# Side-chain replacements in a nanobody against a Brevibacillus cupin

How can a binder cover a surface where aromatic and aliphatic side chains lie among charged and polar ones? Burying nonpolar groups is generally favorable, but each polar group taken out of water needs a new partner. That is the problem posed by this site on a cupin type-2 domain-containing protein from Brevibacillus.

Target sequence: MEKVNVAQHLSRLQDSWSSLVVGEMNDTSIKLEKLQGEYPWQQNEQKDELLFVVKGRLLLMYHERNIWVEAGEFIVVPKGVSYKLFIPNGDCHLLAIEPKKFAALKRCS

Starting nanobody (VHH) sequence: QLQLVESGGGLVQAGGSMRLSCAASRNIEKYILGWHRQAPGKQRELVALIVGTRTYYADSVKGRFTISRDNTKNTVYLQMNSLKVEDTAVYYCAAKVFLSDDYYWGQGTQVTVSS

A model of the two together, with the target as the first chain:
């Protein structure tokens, strides 16, 4: 088993296209993302997601509510919930935990 | 299932301009959208990305390429100016949802820049 330095991995992440998988635990993946600006409305029909803010802050908007998630905090977004993310300043460093993708789904696409 | 079809590629002289289009089979509003390219013998690389209202560009194309989208036409564009021979590649339109491992790719369109 090896420890992961989250801050070190995030400092090297160059683009917003790829999520960096840094670990797995049971049927879940642990991913790192570097976020900036405004993201379109998202909805994951099949899986819950945990979003943990490592650095910075993000605004999670859903329904008629807005929730700030600050560094050191996390939020669980249940499956089927539509939400939007906004990062007002600089970068937001995110650690996400979600179920692993099933191999059979890749072959169907 | 999102389907993507690129068009607008072809032969162009160095210093010239070209605009690529990518037609999507359904509404693109919720997607992170991008253009990638693959030159012969090289790995596919990200060229431009549009996330919500923000754009990102590879250093090799900054100031020369512009990504844009028209949600009413479900179309993504790549305006390429001041083209160089090294921009010669197959260009792919791509889409994904935030955090998803599911990537949608077009078939690609060839761009050839002659000196």
């Amino acid at each position: 088993m090896e420890k992961v330095n989250v801050a070190q991995h995030l400092s090297r992440l160059q683009d917003s296209w790829s999520s960096l998988v840094v670990g797995e635990m049971n049927d879940t993946s642990i991913k790192l993302e570097k976020l900036q600006g405004e993201y379109p409305w998202q909805q994951n029909e099949q899986k819950d997601e945990l979003l943990f803010v490592v650095k910075g802050r993000l605004l999670l908007m859903y329904h008629e509510r807005n929730i700030w998630v600050e560094a050191g905090e996390f939020i669980v977004v249940p499956k089927g919930v539509s939400y939007k993310l906004f990062i007002p300043n600089g970068d937001c460093h995110l650690l996400a935990i979600e179920p692993k993708k099933f191999a059979a789904l890749k072959r169907c696409s | 299932q999102l389907q993507l079809v690129e068009s607008g590629g072809g032969l162009v002289q160095a210093g010239g301009s070209m605009r690529l289009s990518c037609a999507a089979s359904r509404n693109i509003e919720k997607y992170i959208l991008g253009w990638h390219r693959q030159a012969p013998g090289k790995q596919r690389e990200l060229v431009a990305l549009i996330v919500g209202t923000r754009t990102y560009y590879a250093d090799s194309v900054k100031g020369r390429f512009t990504i844009s989208r028209d949600n009413t036409k479900n179309t993504v564009y790549l305006q390429m100016n001041s083209l160089k021979v090294e921009d010669t590649a197959v260009y792919y339109c791509a889409a994904k949802v935030f955090l998803s491992d599911d990537y949608y790719w077009g078939q690609g369109t060839q761009v050839t820049v002659s000196s």

All structures here, and all verdicts on whether binding rises, falls or holds, are computed rather than measured. Residues are numbered sequentially along each chain, not by an antibody scheme. Each mutant makes one replacement in the incumbent, the best binder design so far.

1. Could R54T weaken the interaction with the target? Unlikely; predicted binding stays similar, and the incumbent stands. In CDR2, R54 lies against the target's loop residues Q36 and G37, whereas threonine reaches only G37. Elsewhere, binder F98 gains contact with target L94 and loses its backbone hydrogen bond to target Q42. Arginine's length and charge appear dispensable in this design.

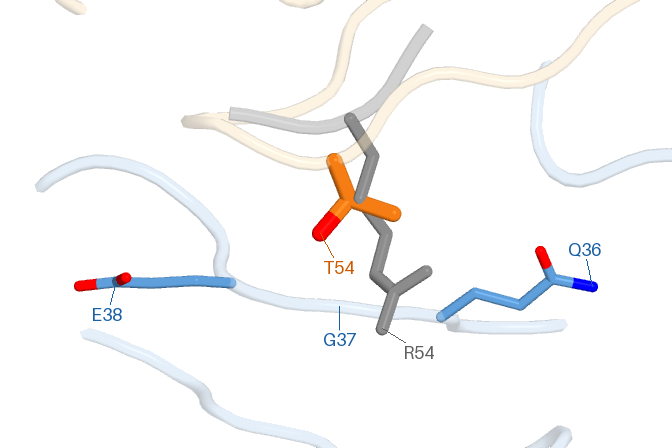
R54T is shown near target Q36, G37 and E38, with the old side chain in gray, the new one in orange and target residues in blue. Only one of the repeated predictions is pictured each time, with dashes for its possible hydrogen bonds; the text counts only contacts that most of the models share.

2. In which direction does K30R shift affinity? Neither; predicted affinity is about unchanged, so K30 stays. This CDR1 lysine hydrogen-bonds to target Q42 through its backbone, while arginine instead rests against target W41. Both side chains are long and positive, and the exchange of contacts seems roughly even.

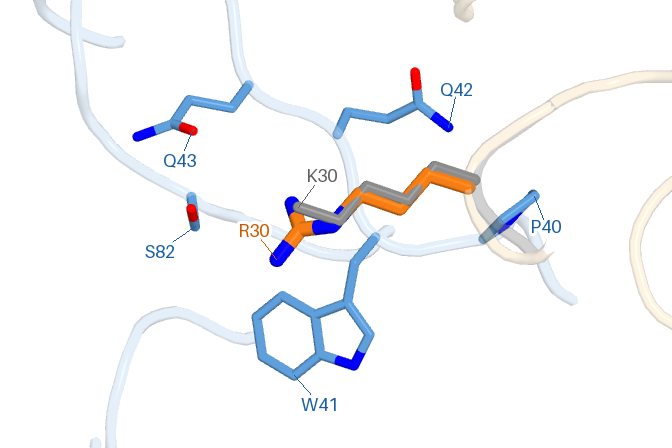
K30R is shown with target P40, W41, Q42, Q43 and S82.

3. Does the K30F mutant retain, exceed or fall short of the incumbent's binding? It is predicted to fall short. Lysine's backbone bonds to target Q42, but the phenylalanine mutant cannot be placed reliably, so contacts do not explain the loss. Since arginine is tolerated, the position may prefer a flexible, charged side chain to a rigid ring.

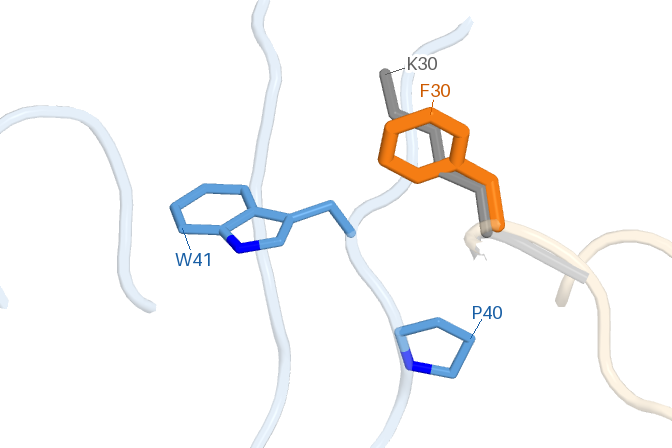
K30F is shown beside target P40 and W41.

4. Does Y56A improve binding, or is it a liability? It is a predicted liability. Y56, in CDR2, makes no consistent contact with the target, and the alanine mutant has no dependable binding geometry. The cause is therefore unclear, but a residue without steady contacts is not necessarily safe to trim.

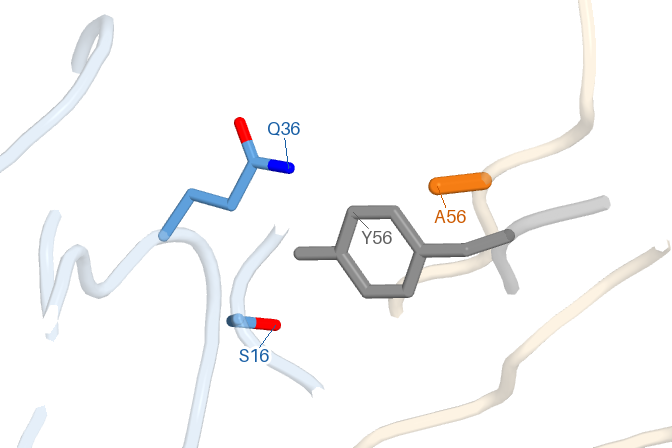
Y56A is shown near target S16 and Q36.

5. Could V51I weaken the interaction? Probably not; modelled binding remains similar, and V51 is kept. Either side chain at this CDR2 position leans on target Y39. Both are nonpolar and beta-branched, and isoleucine's extra carbon apparently adds little.

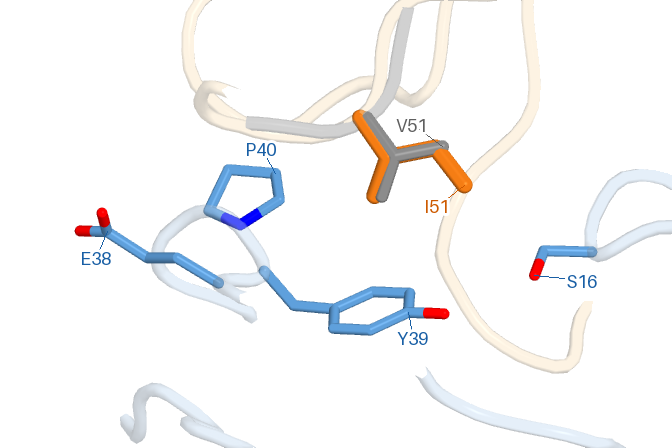
V51I is shown with target S16, E38, Y39 and P40.

6. Which way does F98V move affinity? Upward, by prediction, and this mutant becomes the incumbent. In CDR3, F98 contacts target L35, Y39, Q42 and L85. Valine gives up L85 but keeps the others, along with the backbone hydrogen bond to Q42. Its neighbors gain contacts: binder V97 meets target Q42, and binder L99 meets target L35 and E49. The smaller side chain may let the whole loop settle more closely.

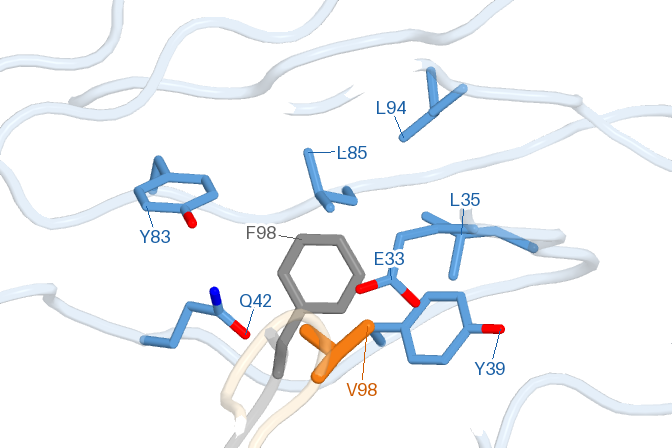
F98V is shown among target residues including L35, Y39, Q42 and L85.

7. Does Y103S match, surpass or trail the incumbent? It is expected to match its binding, and is not carried forward. Y103, in CDR3, lies against target W17 and hydrogen-bonds to that residue's backbone. Serine only grazes W17, and binder D101 loses its packing and backbone hydrogen bond with target K101. These contacts seem to bring little net benefit.

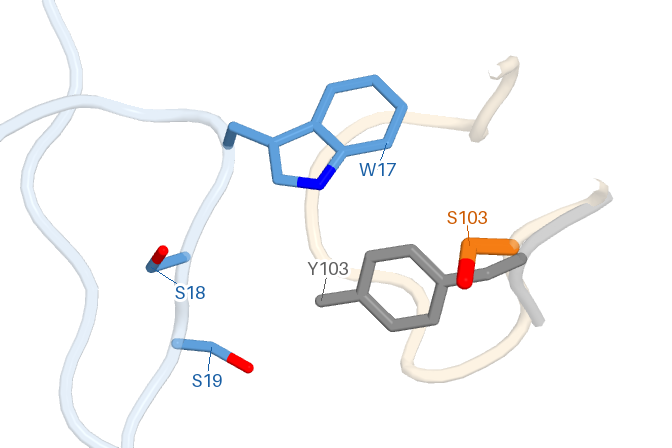
Y103S is shown beside target W17, S18 and S19.

8. Is D102Q a help to binding or a liability? Neither; it is computed to be neutral, so D102 remains. This CDR3 aspartate forms a salt bridge with target K101, which glutamine hardly reaches. Binder D101 also stops packing against target K31. The bridge may be worth little because pairing charges costs them some of their favorable hydration.

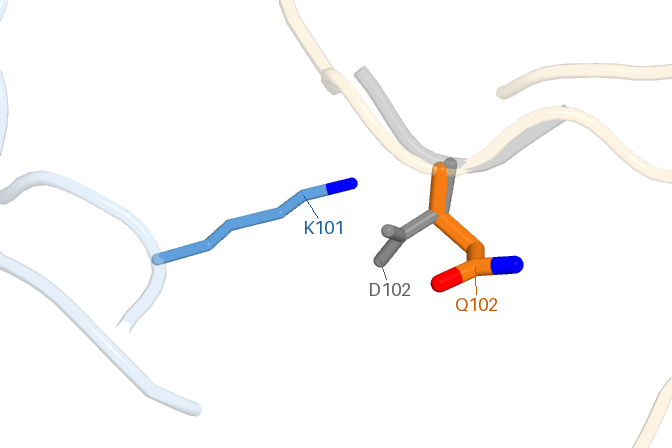
D102Q is shown with target K101.

9. Could A94R weaken the interaction? Yes, it is predicted to weaken it greatly. A94, at the base of CDR3, sets its methyl group against target W17. No trustworthy pose emerges with arginine. Plausibly, a long, charged side chain cannot fit so close to the tryptophan ring.

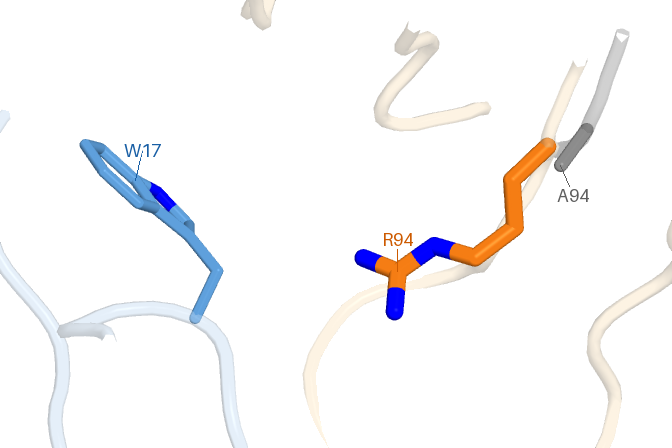
A94R is shown next to target W17.

10. In which direction does R54L shift affinity? Sharply downward, according to the prediction. In the incumbent, R54 lies along target Q36 and hydrogen-bonds to its backbone; the leucine mutant's placement is uncertain. Threonine is tolerated, though in the design preceding F98V, so polarity may matter more here than charge or length.

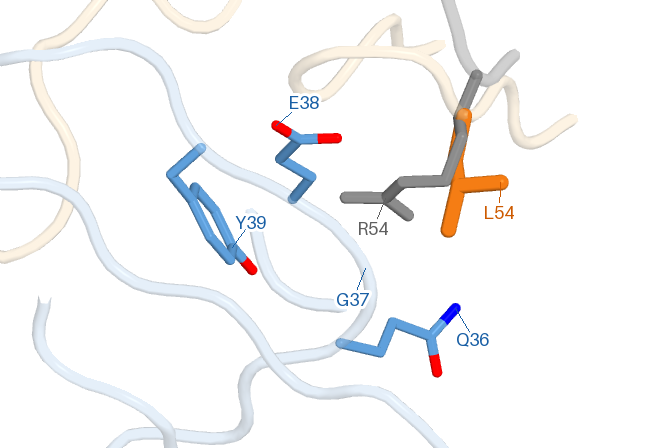
R54L is shown with target Q36, G37, E38 and Y39.

11. Does L99R retain, exceed or fall short of the incumbent's binding? It is expected to fall far short. L99, in CDR3, nestles among target strand residues E33, L35, E49, L51 and L85, and its backbone hydrogen-bonds to target K31. The arginine mutant yields no convincing complex. The nearby glutamates might seem to invite a positive charge, but the leucines probably favor a compact, nonpolar occupant.

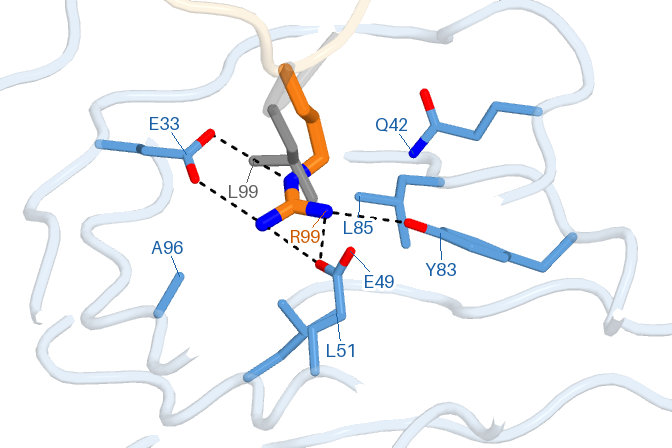
L99R is shown among target residues including E33, E49, L51 and L85.

12. Does Y56E improve binding, or is it a liability? It improves predicted binding and joins F98V in the incumbent. Where tyrosine has no steady partner, glutamate hydrogen-bonds to target Q36 and to both the backbone and side chain of target S16. Binder framework residue L46 also gains contact with target D15 and W17, and binder V51 with target P40. Binder D101 loses packing against target K31, and binder Y103 its bond to the W17 backbone. Given alanine's poorer result, the gain likely comes from the carboxylate's hydrogen bonds more than from removing the ring.

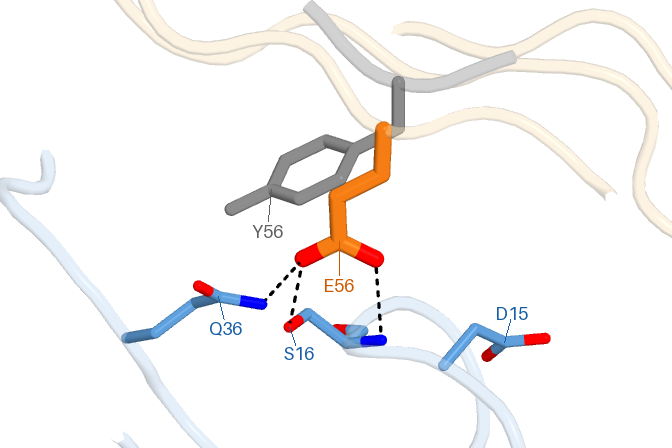
Y56E is shown near target D15, S16 and Q36.

13. Could L99T weaken the interaction? Yes, modelled binding is weaker. Threonine keeps the backbone bond to target K31 and the contacts with target E33 and L51. It hydrogen-bonds to target E49, which leucine packs against, but no longer reaches target L85. The new polar bond apparently fails to repay the lost nonpolar packing.

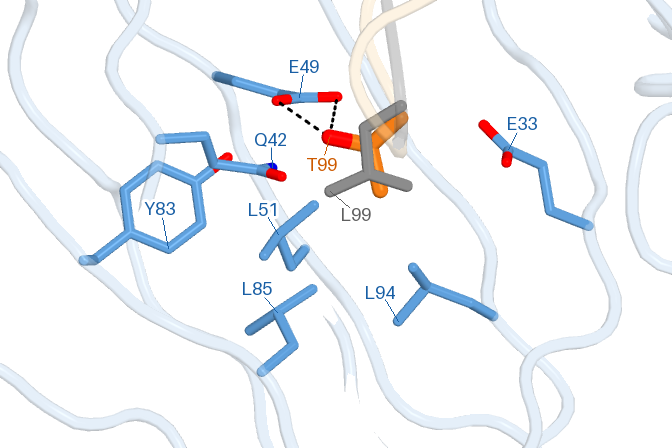
L99T is shown with target residues including E33, E49, L51 and L85.

14. Which way does L99N move affinity? Predicted affinity drops steeply. Leucine contacts target E33, E49, L51 and L85, whereas the asparagine mutant has no reliable pose to inspect. Asparagine is close to leucine in size but polar, so together with arginine and threonine it suggests that this position needs hydrophobic bulk.

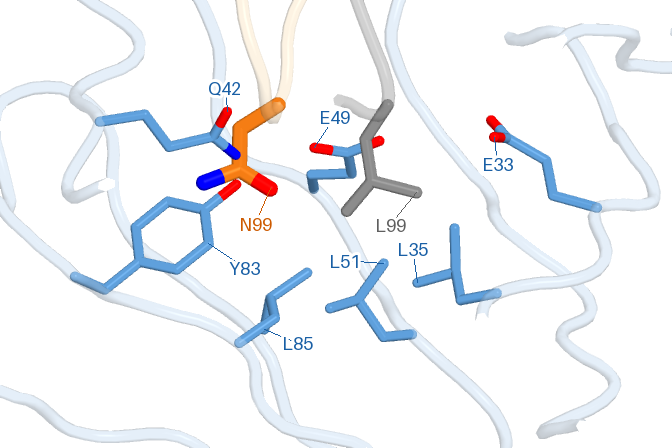
L99N is laid onto the earlier design's pose, among target residues including E33, E49, L51 and L85.

15. Does Y103W match, surpass or trail the incumbent? Its computed binding trails far behind. Tryptophan touches target W17, as tyrosine does, but other contacts suffer. Binder E56 loses its bond to the backbone of target S16, binder K96 its packing against W17, and binder V98 its backbone bond to target Q42. The larger ring may push the surrounding interface out of alignment.

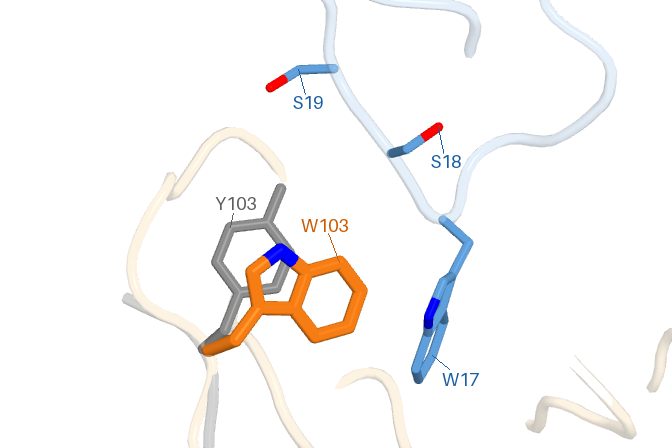
Y103W is shown beside target W17, S18 and S19.

16. Does L49V help binding or hinder it? It is expected to hinder it. L49, in CDR2, spans target S16 and W17, while valine reaches only W17. Binder V51 also loses contact with target P40, and binder D101 trades a salt bridge with target K47 for packing against target K31. Leucine's extra reach probably helps seat CDR2 on the target's loops.

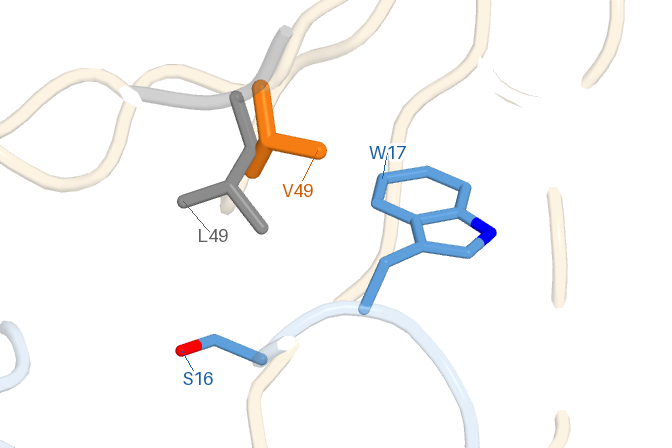
L49V is shown with target S16 and W17.

17. Could Y103A weaken the interaction? Unlikely; it is predicted to strengthen it, and the replacement is kept. Alanine gives up most of tyrosine's contact with target W17. Binder D102 gains packing against target K101, while binder L99 loses contact with target E33 and binder D101 its salt bridge with target K47. Relief of crowding would fit tryptophan's poor result, but serine is also small and merely neutral, albeit before Y56E. The contacts alone do not account for the gain.

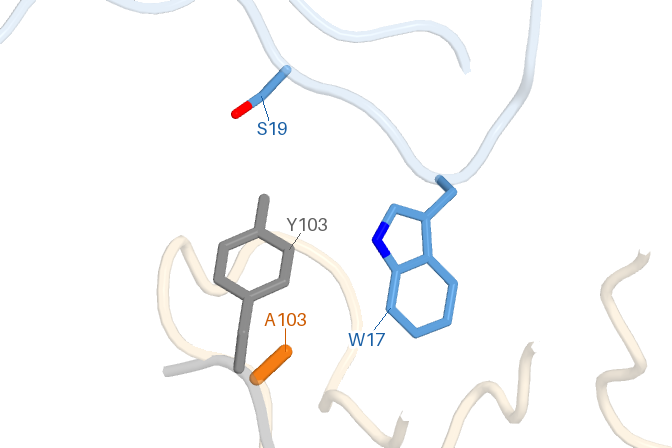
Y103A is shown near target W17 and S19.

The best design overall is Y56E/F98V/Y103A. Its predicted binding is far better than that of the start, although the modelled interface carries only moderate confidence.

Final sequence: QLQLVESGGGLVQAGGSMRLSCAASRNIEKYILGWHRQAPGKQRELVALIVGTRTEYADSVKGRFTISRDNTKNTVYLQMNSLKVEDTAVYYCAAKVVLSDDAYWGQGTQVTVSS

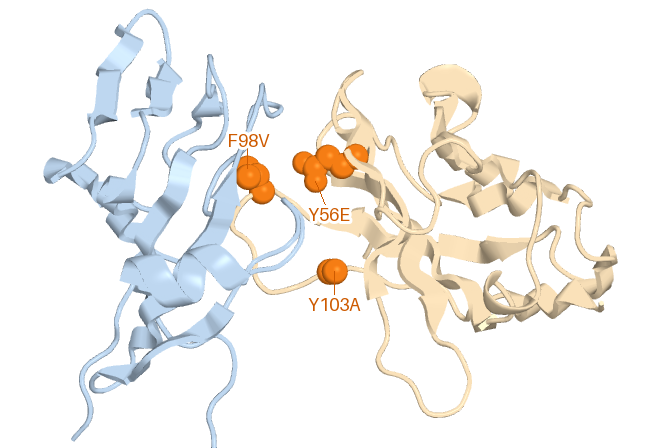
The whole final complex is shown with the target in pale blue, the binder in pale orange and the Y56E/F98V/Y103A side chains as orange spheres.

What does this target want from a binder? The predictions favor a close fit around target W17, supplied by binder I32, H36, L46, L49, A94 and K96. Of these, only 49 and 94 are varied: leucine is preferred to the shorter valine at 49, and alanine strongly to arginine at 94. At nearby binder position 103, alanine fares best despite scarcely touching the target.

The predictions also favor aliphatic CDR3 side chains against the patch formed by target L35, Y39, L51 and L85, with a compact valine at binder position 98 and leucine at 99. In CDR2 they favor polar partners for the target's loops: glutamate at 56 for target S16 and Q36, and arginine or possibly threonine at 54. Binder D101 and D102 pair with target K31 and K101, respectively, though the charge at 102 appears optional. Binder positions 30 and 51 accept conservative replacements.

The binder changes to avoid, by these predictions, are polar or charged side chains at 99, added bulk at 94 or 103, leucine at 54, phenylalanine at 30, and trimming 49 to valine or 56 to alanine.